# Substitutions in a minibinder against a SigE family sigma factor

The target was a SigE family RNA polymerase sigma factor from Actinomycetes.

Target sequence: MTDQDAATAFTEYFAARQTWLRGVAYMLCQDWHRADDLLQTTAMRLYARWPRADRIENLDAYARKILVNTFLAEQRSPWWKRVIPHWENTDGAVEAPDPSDALDLRAALAALPPRQRATVILRYYDELSVLEVAEILGCAPGTVKSQTARALTALRRTLTDEDAAADLAPATFTLINSARTAVHVEGSKP

Starting binder: MTEAERQRRRFLRLNIIIHVAALGGDPDPEALAERLLEEIKDMTDEEALAYAFRIIREEYEARQ

Co-folded model of the target and the binder:
């Protein structure tokens, strides 16, 4: 197999998974531009390893591992603090959530510590088992369980705290309450 | 299934699981989510969430 054949194979592989990986990247970053940068770095890193791809039993799991670990490594790097002016990095960049964003959970997910956010996204958005997440993150399954529990507790506080709920869009709160009291569902049995 | 439909499904699933976890007490939130996702596949996002949250609440209250 020539180097050109390997490049073609990589391009076909990544094109087939790009939309999926971009969705995961967006859920991690909560920002399409940062998600696209993360995806580009992931592609470059996967391609660097591509000559050994035939030794990888699960390429999708490997690609996802690169994506997630690249994301977590970037969250630990202080480079954005060095290049961002201090006044732009002050309270003016942190705004109250727009009520129209309540249904996509963006603000609540963005408020999670990065490792907790990655854990719940892998578990519930990407539908991975505890063991699969543990392999990606390089930790014990018990650590995945504890990080999941902490993330869900933090999200629960956002969803059930009446003071925090006043900061969330009223539509989210209304949907929860109206599901209890007024909705007649056609799929109900007679 | 299109990729847009797949992303919508992932978003709704995450939303359902988070709300089941917020109420607590459900032994298998993922099984409930899979059932609800099939029932809501032809609904709008607002209809789907309203329906799903009602079922989640009803099952939680039945366990109390």

All structures and binding effects described here were computed rather than measured.

## 1. Glu34→Asp

Glu34, in the binder's second helix, had no stable target contact. Benchmarked against the starting design, the Glu34→Asp variant ranked far higher for predicted binding and became the parent. The pose shifted, and Asp34 lay near the target's Glu127. Neighbouring like charges are normally unfavorable, so this contact did not explain the gain.

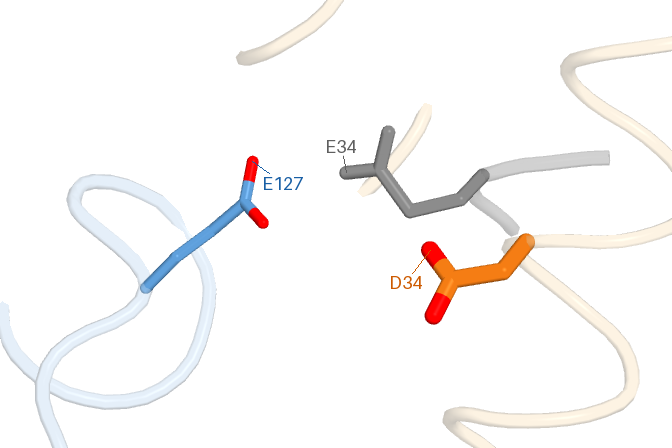
Glu34→Asp beside target Glu127, with the old side chain gray, the new one orange and target residues blue. The close-ups each come from a single predicted structure, whose polar contacts are dashed; the text counts only contacts that most of the models share.

## 2. Arg13→His and Ile18→Thr

In the binder's first helix, Arg13 formed a salt bridge with target Glu127 and a hydrogen bond to the Tyr124 backbone, while Ile18 lay against target Leu105 and Leu155. The modelled variant looked like a worse binder than the parent. It docked differently, with His13 unengaged and Thr18 against target Leu175. Losing a charge pair, hydrophobic bulk or both may have been responsible.

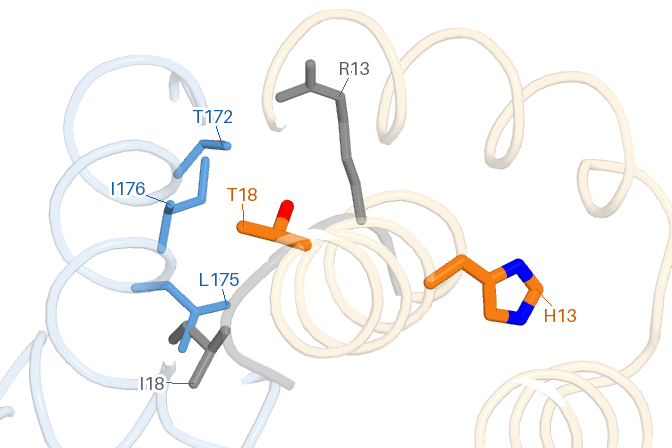
Arg13→His and Ile18→Thr near target Thr172, Leu175 and Ile176, with the old binder overlaid on the new pose.

## 3. Arg10→Tyr and Ala22→Glu

Binder Arg10 touched target Tyr125 and paired with Asp126, while Ala22 met target Arg156 through packing and a backbone hydrogen bond. The variant's predicted engagement faded sharply. Tyr10 reached target Met27, Tyr124 and Tyr125, and Glu22 still touched Arg156, but the salt bridge and hydrogen bond were gone. Added aromatic packing apparently could not offset the losses.

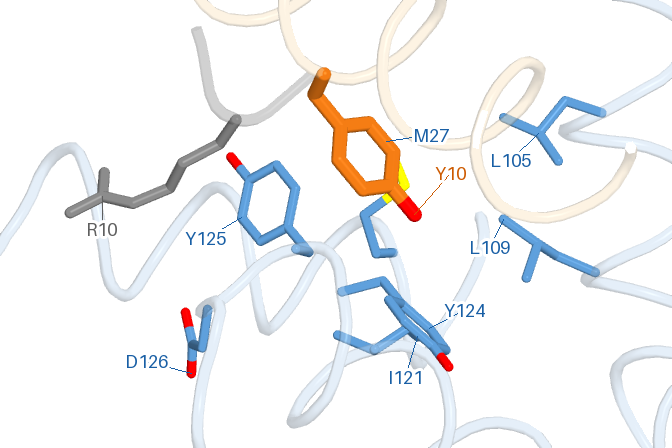
Arg10→Tyr among target residues including Met27, Tyr124, Tyr125 and Asp126.

## 4. Gln7→Glu and His19→Phe

In the first helix, Gln7 rested on target Thr19, whereas His19 had no persistent partner. The variant was predicted to bind more avidly than the parent and replaced it. Glu7 added a hydrogen bond to target Tyr125, and Phe19 met target Leu168. In the shifted pose, binder Leu14 and Leu49 gained target Met27 and Ile176, respectively, although Arg10 lost its salt bridge. Either the hydrogen bond or the broader nonpolar contact could have helped.

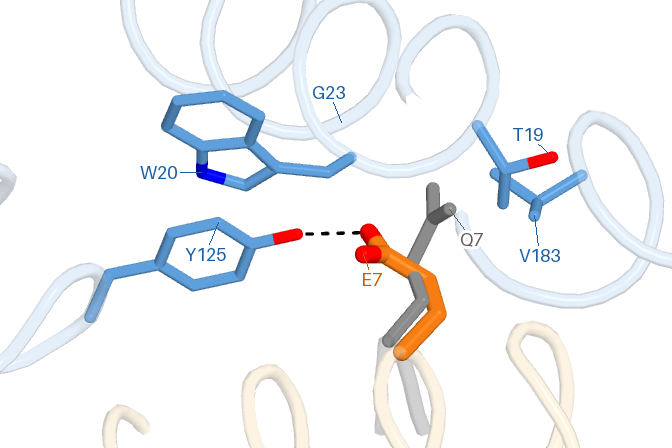
Gln7→Glu near target Thr19, Trp20 and Tyr125.

## 5. Glu46→Arg and Arg57→Lys

In the third helix, Glu46 lay against target Phe173, and Arg57 grazed target Ala165 and Ala166. Once the binder took on both substitutions, its expected engagement was impaired. Lys57 reached target Ala179, but Arg46 found no partner and binder Leu49 left target Ile176, suggesting a less favorable seating of this helix.

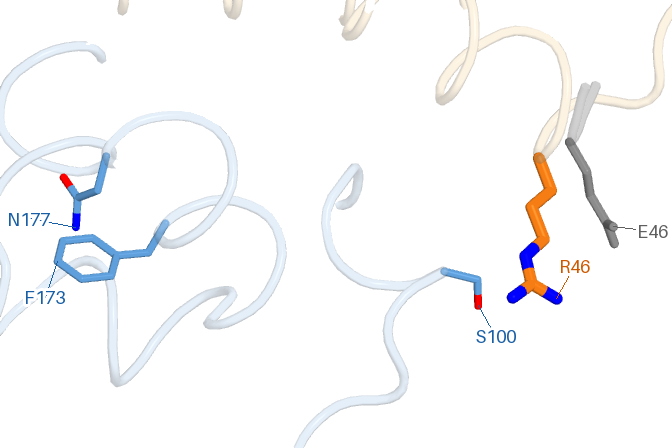
Glu46→Arg near target Ser100, Phe173 and Asn177.

## 6. Leu14→Trp and Leu49→Arg

Binder Leu14 nestled against target Met27, Tyr124 and Tyr125, and Leu49 against target Ile176. This variant ranked far below the parent for predicted binding. In a different pose, Trp14 lacked the Tyr124 contact, while Arg49 paired with target Asp101 and Asp104 but approached the positive Arg106. The new salt bridges seemed a poor exchange for the fit of the leucines.

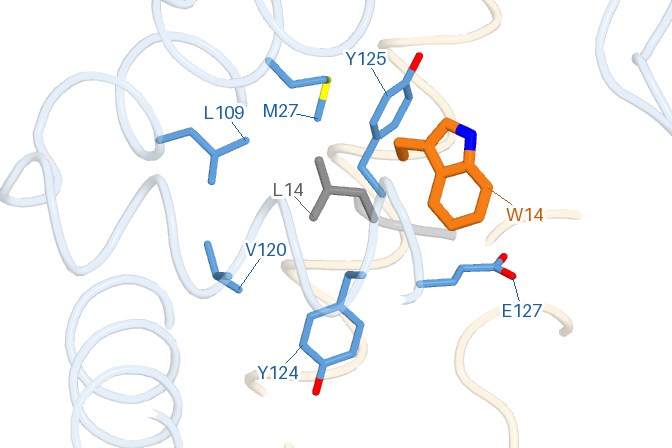
Leu14→Trp near target Met27, Tyr124 and Tyr125.

## 7. Arg8→Lys and Glu46→Ser

Binder Arg8 touched target Arg180 despite their like charges, and Glu46 touched target Phe173. In the model, the variant looked a much worse binder than the parent. Neither new residue held a contact, and binder Leu49 moved from target Ile176 to Leu103. The shorter side chains may have given up useful packing.

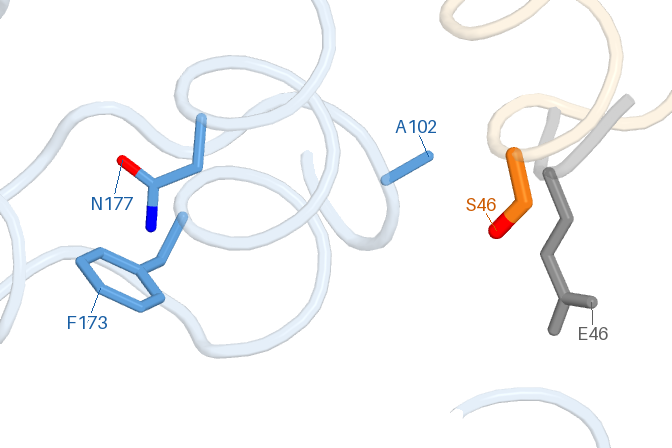
Glu46→Ser near target Ala102, Phe173 and Asn177.

## 8. Glu5→Gly and Arg10→His

Binder Glu5 had no lasting contact, while Arg10 lay against target Trp20 and Tyr125. Predicted engagement fell steeply, and no reliable pose emerged. Glycine may have loosened the first helix, or histidine may have replaced arginine's long, charged side chain poorly.

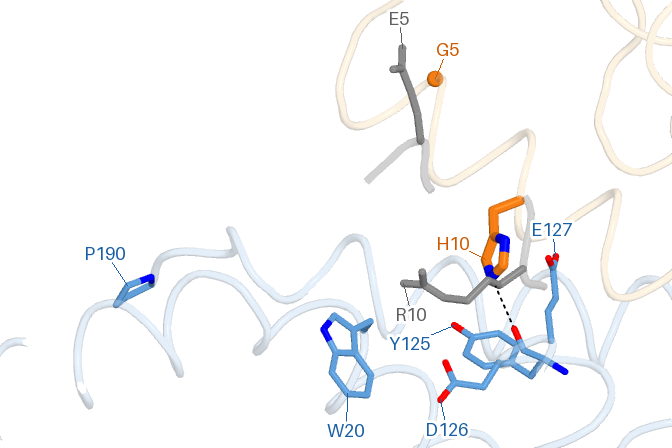
Glu5→Gly and Arg10→His with target residues including Trp20, Tyr125 and Asp126.

## 9. Arg10→Leu and Phe11→Trp

Beside Arg10 and its aromatic partners, binder Phe11 contacted target Met27 and Ala179. The variant was expected to bind far less avidly than the parent, and its placement was too uncertain to assign contacts. Every replacement of Arg10 had fared badly, suggesting a preference for arginine, although each came with a second substitution.

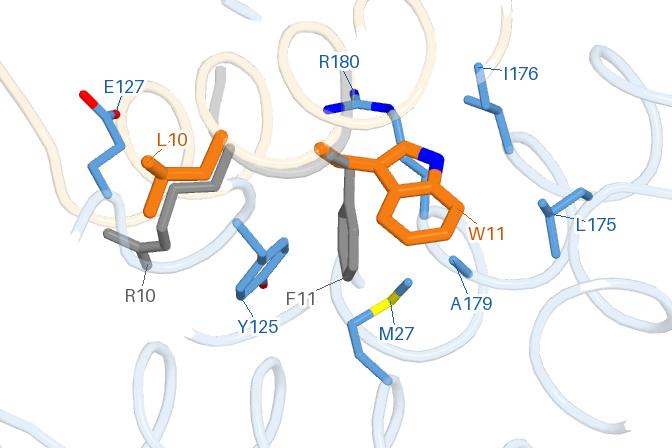
Arg10→Leu and Phe11→Trp overlaid on the parent's pose, near target Met27, Tyr125 and Ala179.

## 10. Glu30→Asp

Glu30, in the second helix, formed a salt bridge with target Arg123 and rested on Tyr124. With aspartate there, modelled engagement was severely impaired. Asp30 held no contact, and binder Leu14 and Leu49 lost target Tyr124 and Ile176, respectively. Because the charge was unchanged, glutamate's extra reach probably mattered.

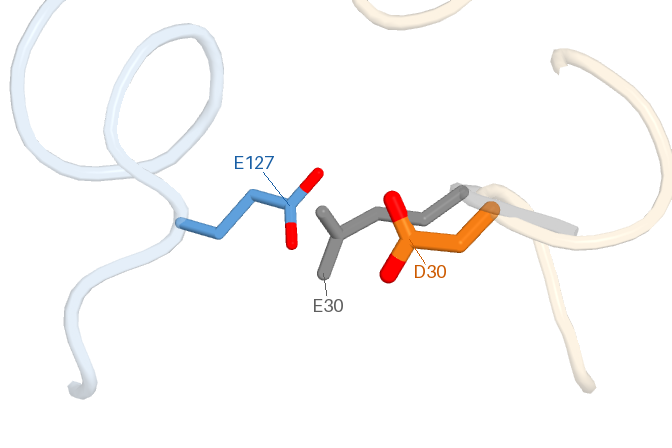
Glu30→Asp near target Glu127, with the old binder overlaid on the new pose.

## 11. Arg8→Gln and Leu49→Met

Binder Arg8 and Leu49 touched target Arg180 and Ile176, respectively. Against the parent, the variant ranked much lower for predicted binding. Gln8 met target Val183 and hydrogen-bonded to His184, while Met49 lay against target Phe173 and Asn177. Binder Leu14 lost target Met27 and Glu46 lost Phe173, but with gains elsewhere, the contacts did not readily explain so large a decline.

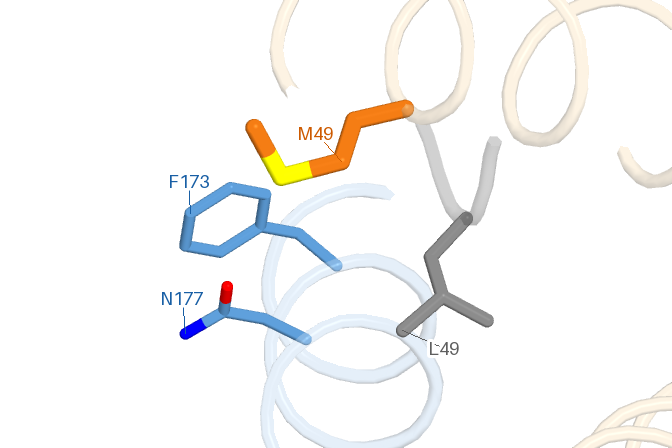
Leu49→Met near target Phe173 and Asn177, with the old binder overlaid on the new pose.

## 12. Glu30→Gly

This substitution removed the binder side chain that engaged target Arg123 and Tyr124. The computed variant looked like a far poorer binder than the parent. Gly30 made no stable contact, and the shift cost binder Glu7 and Arg13 their hydrogen bonds. This reinforced the case for a long acidic side chain, although glycine may also have weakened the helix.

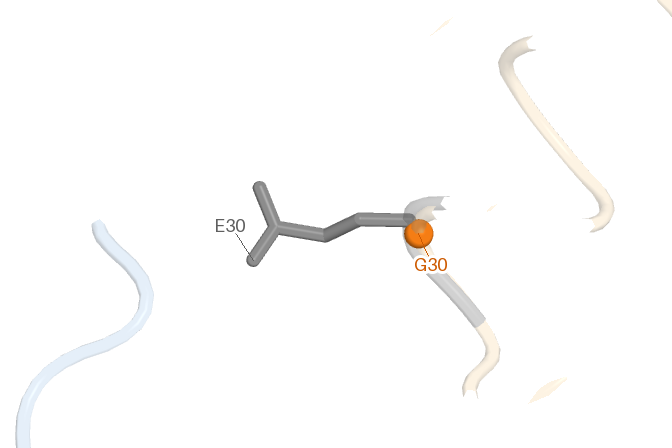
Glu30→Gly with the old binder overlaid on the new pose and no target residue close enough to draw.

## 13. Arg9→Val and Leu49→Glu

Binder Arg9 paired with target Glu127, and Leu49 leaned on target Ile176. The variant's expected engagement weakened greatly. Neither replacement found a partner as the pose shifted. Valine could not form the salt bridge, and glutamate was probably ill suited to an isoleucine surface.

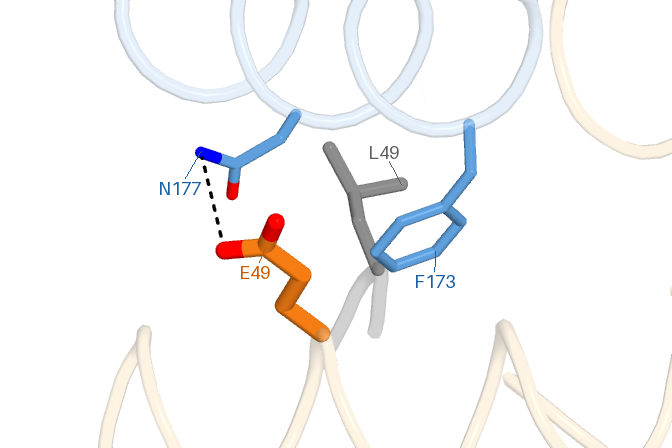
Leu49→Glu near target Phe173 and Asn177, with the old binder overlaid on the new pose.

## 14. Leu14→Gly and Asn15→Leu

Binder Leu14 contacted target Met27, Tyr124 and Tyr125, while Asn15 touched target Leu105 and Ile176. The variant was predicted to bind less avidly than the parent. It adopted another pose, with Gly14 only brushing Tyr125 and Leu15 against Met27. Together with the tryptophan variant, this suggested that position 14 suited a medium-sized hydrophobe, though neither substitution was tested alone.

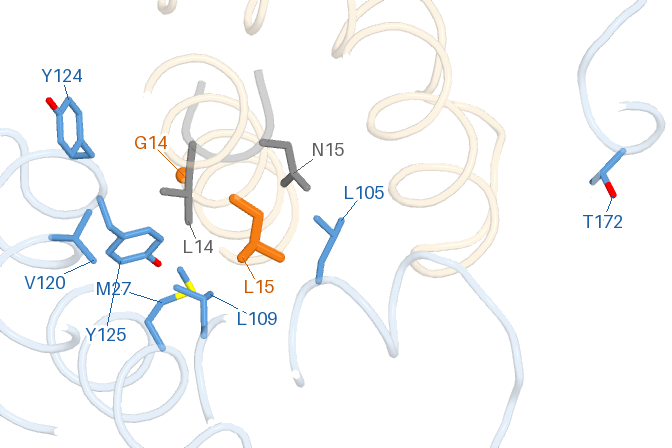
Leu14→Gly and Asn15→Leu near target Met27, Leu105, Tyr124 and Tyr125.

## 15. Ala22→Val and Tyr60→Arg

Binder Ala22 touched target Arg156 and Leu159 and made a backbone hydrogen bond to the former; Tyr60, in the third helix, had no regular contact. With both substitutions, predicted engagement was enhanced, and the variant became the parent. Val22 kept the hydrogen bond and fitted against target Leu152, Leu155 and Arg156, while Arg60 remained unengaged. In the shifted pose, binder Pro29 gained target Leu152 and Glu30 paired with target Lys145, although Arg13 largely withdrew. Valine plausibly filled the leucine patch better, but its effect was not isolated.

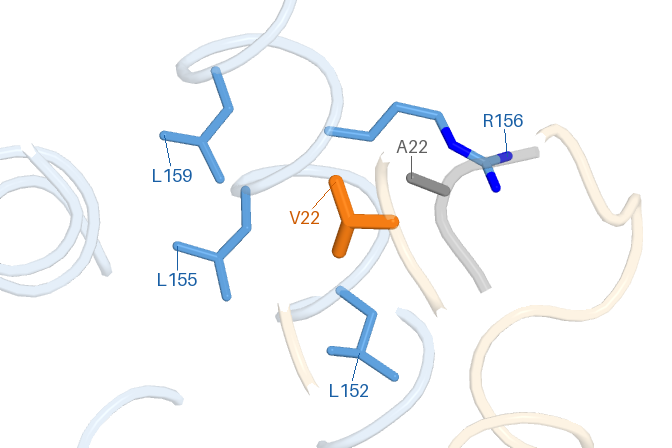
Ala22→Val near target Leu152, Leu155, Arg156 and Leu159.

## 16. Val22→Phe

Binder Val22 occupied the patch formed by target Leu152, Leu155 and Arg156. The Val22→Phe variant ranked far lower than the parent for predicted binding. Phe22 lay against target Leu159 and Leu168 instead, without the backbone hydrogen bond, and binder Pro29 and Glu30 lost target Leu152 and Lys145. The ring was probably too large for valine's site.

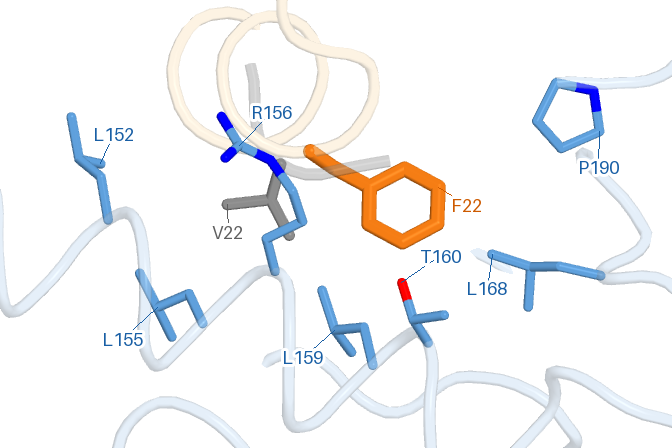
Val22→Phe among target residues including Leu152, Arg156, Leu159 and Leu168.

## 17. Arg13→Lys and Glu30→Asp

Binder Arg13 now only skimmed target Glu127, while Glu30 paired with target Lys145 and touched Thr148 and Ala149. The modelled variant looked a much weaker binder than the parent. Lys13 and Asp30 formed salt bridges with target Glu127 and Arg123, respectively, but binder Asp34 and Leu37 lost target Tyr124. Aspartate could thus find a partner, though apparently only in a less favorable pose.

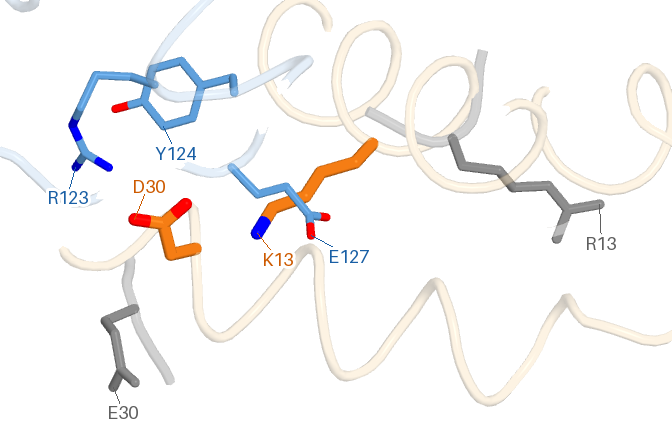
Arg13→Lys and Glu30→Asp near target Arg123, Tyr124 and Glu127, with the old binder overlaid on the new pose.

## The resulting design

Variant 15 was the best overall, carrying Gln7→Glu, His19→Phe, Ala22→Val, Glu34→Asp and Tyr60→Arg. It ranked far above the starting design for predicted binding, with a confidently modelled interface.

Final binder: MTEAERERRRFLRLNIIIFVAVLGGDPDPEALADRLLEEIKDMTDEEALAYAFRIIREEREARQ

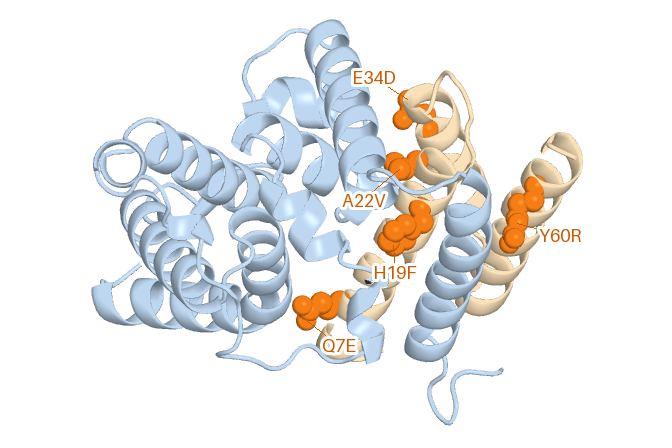
The final complex, with the target pale blue, the binder pale orange and side chains differing from the start as orange spheres.

## What the predictions favored

The predictions favored a hydrophobic face on the binder's first helix. Leu14 and Ile17 covered target Tyr124, while Ile18, Phe19 and a compact Val22 covered target Leu105, Leu152, Leu155 and Leu159. The backbone around position 22 hydrogen-bonded to target Arg156, and binder Arg10 lay against target Trp20 and Tyr125.

On the second helix, the predictions favored two acids of different lengths. Glu30 paired with target Lys145, and Asp34 ultimately engaged target Arg123, Lys145 and Tyr124. On the third, nonpolar Leu49 and Phe53 rested on the target's Ile176, Ala179 and Arg180.

The clearest changes to avoid were shortening Glu30 and placing a bulky ring at position 22. Paired substitutions also argued, less directly, against replacing Arg10, Leu14 or Leu49. New salt bridges alone were no assurance of better predicted binding, particularly when existing packing was lost.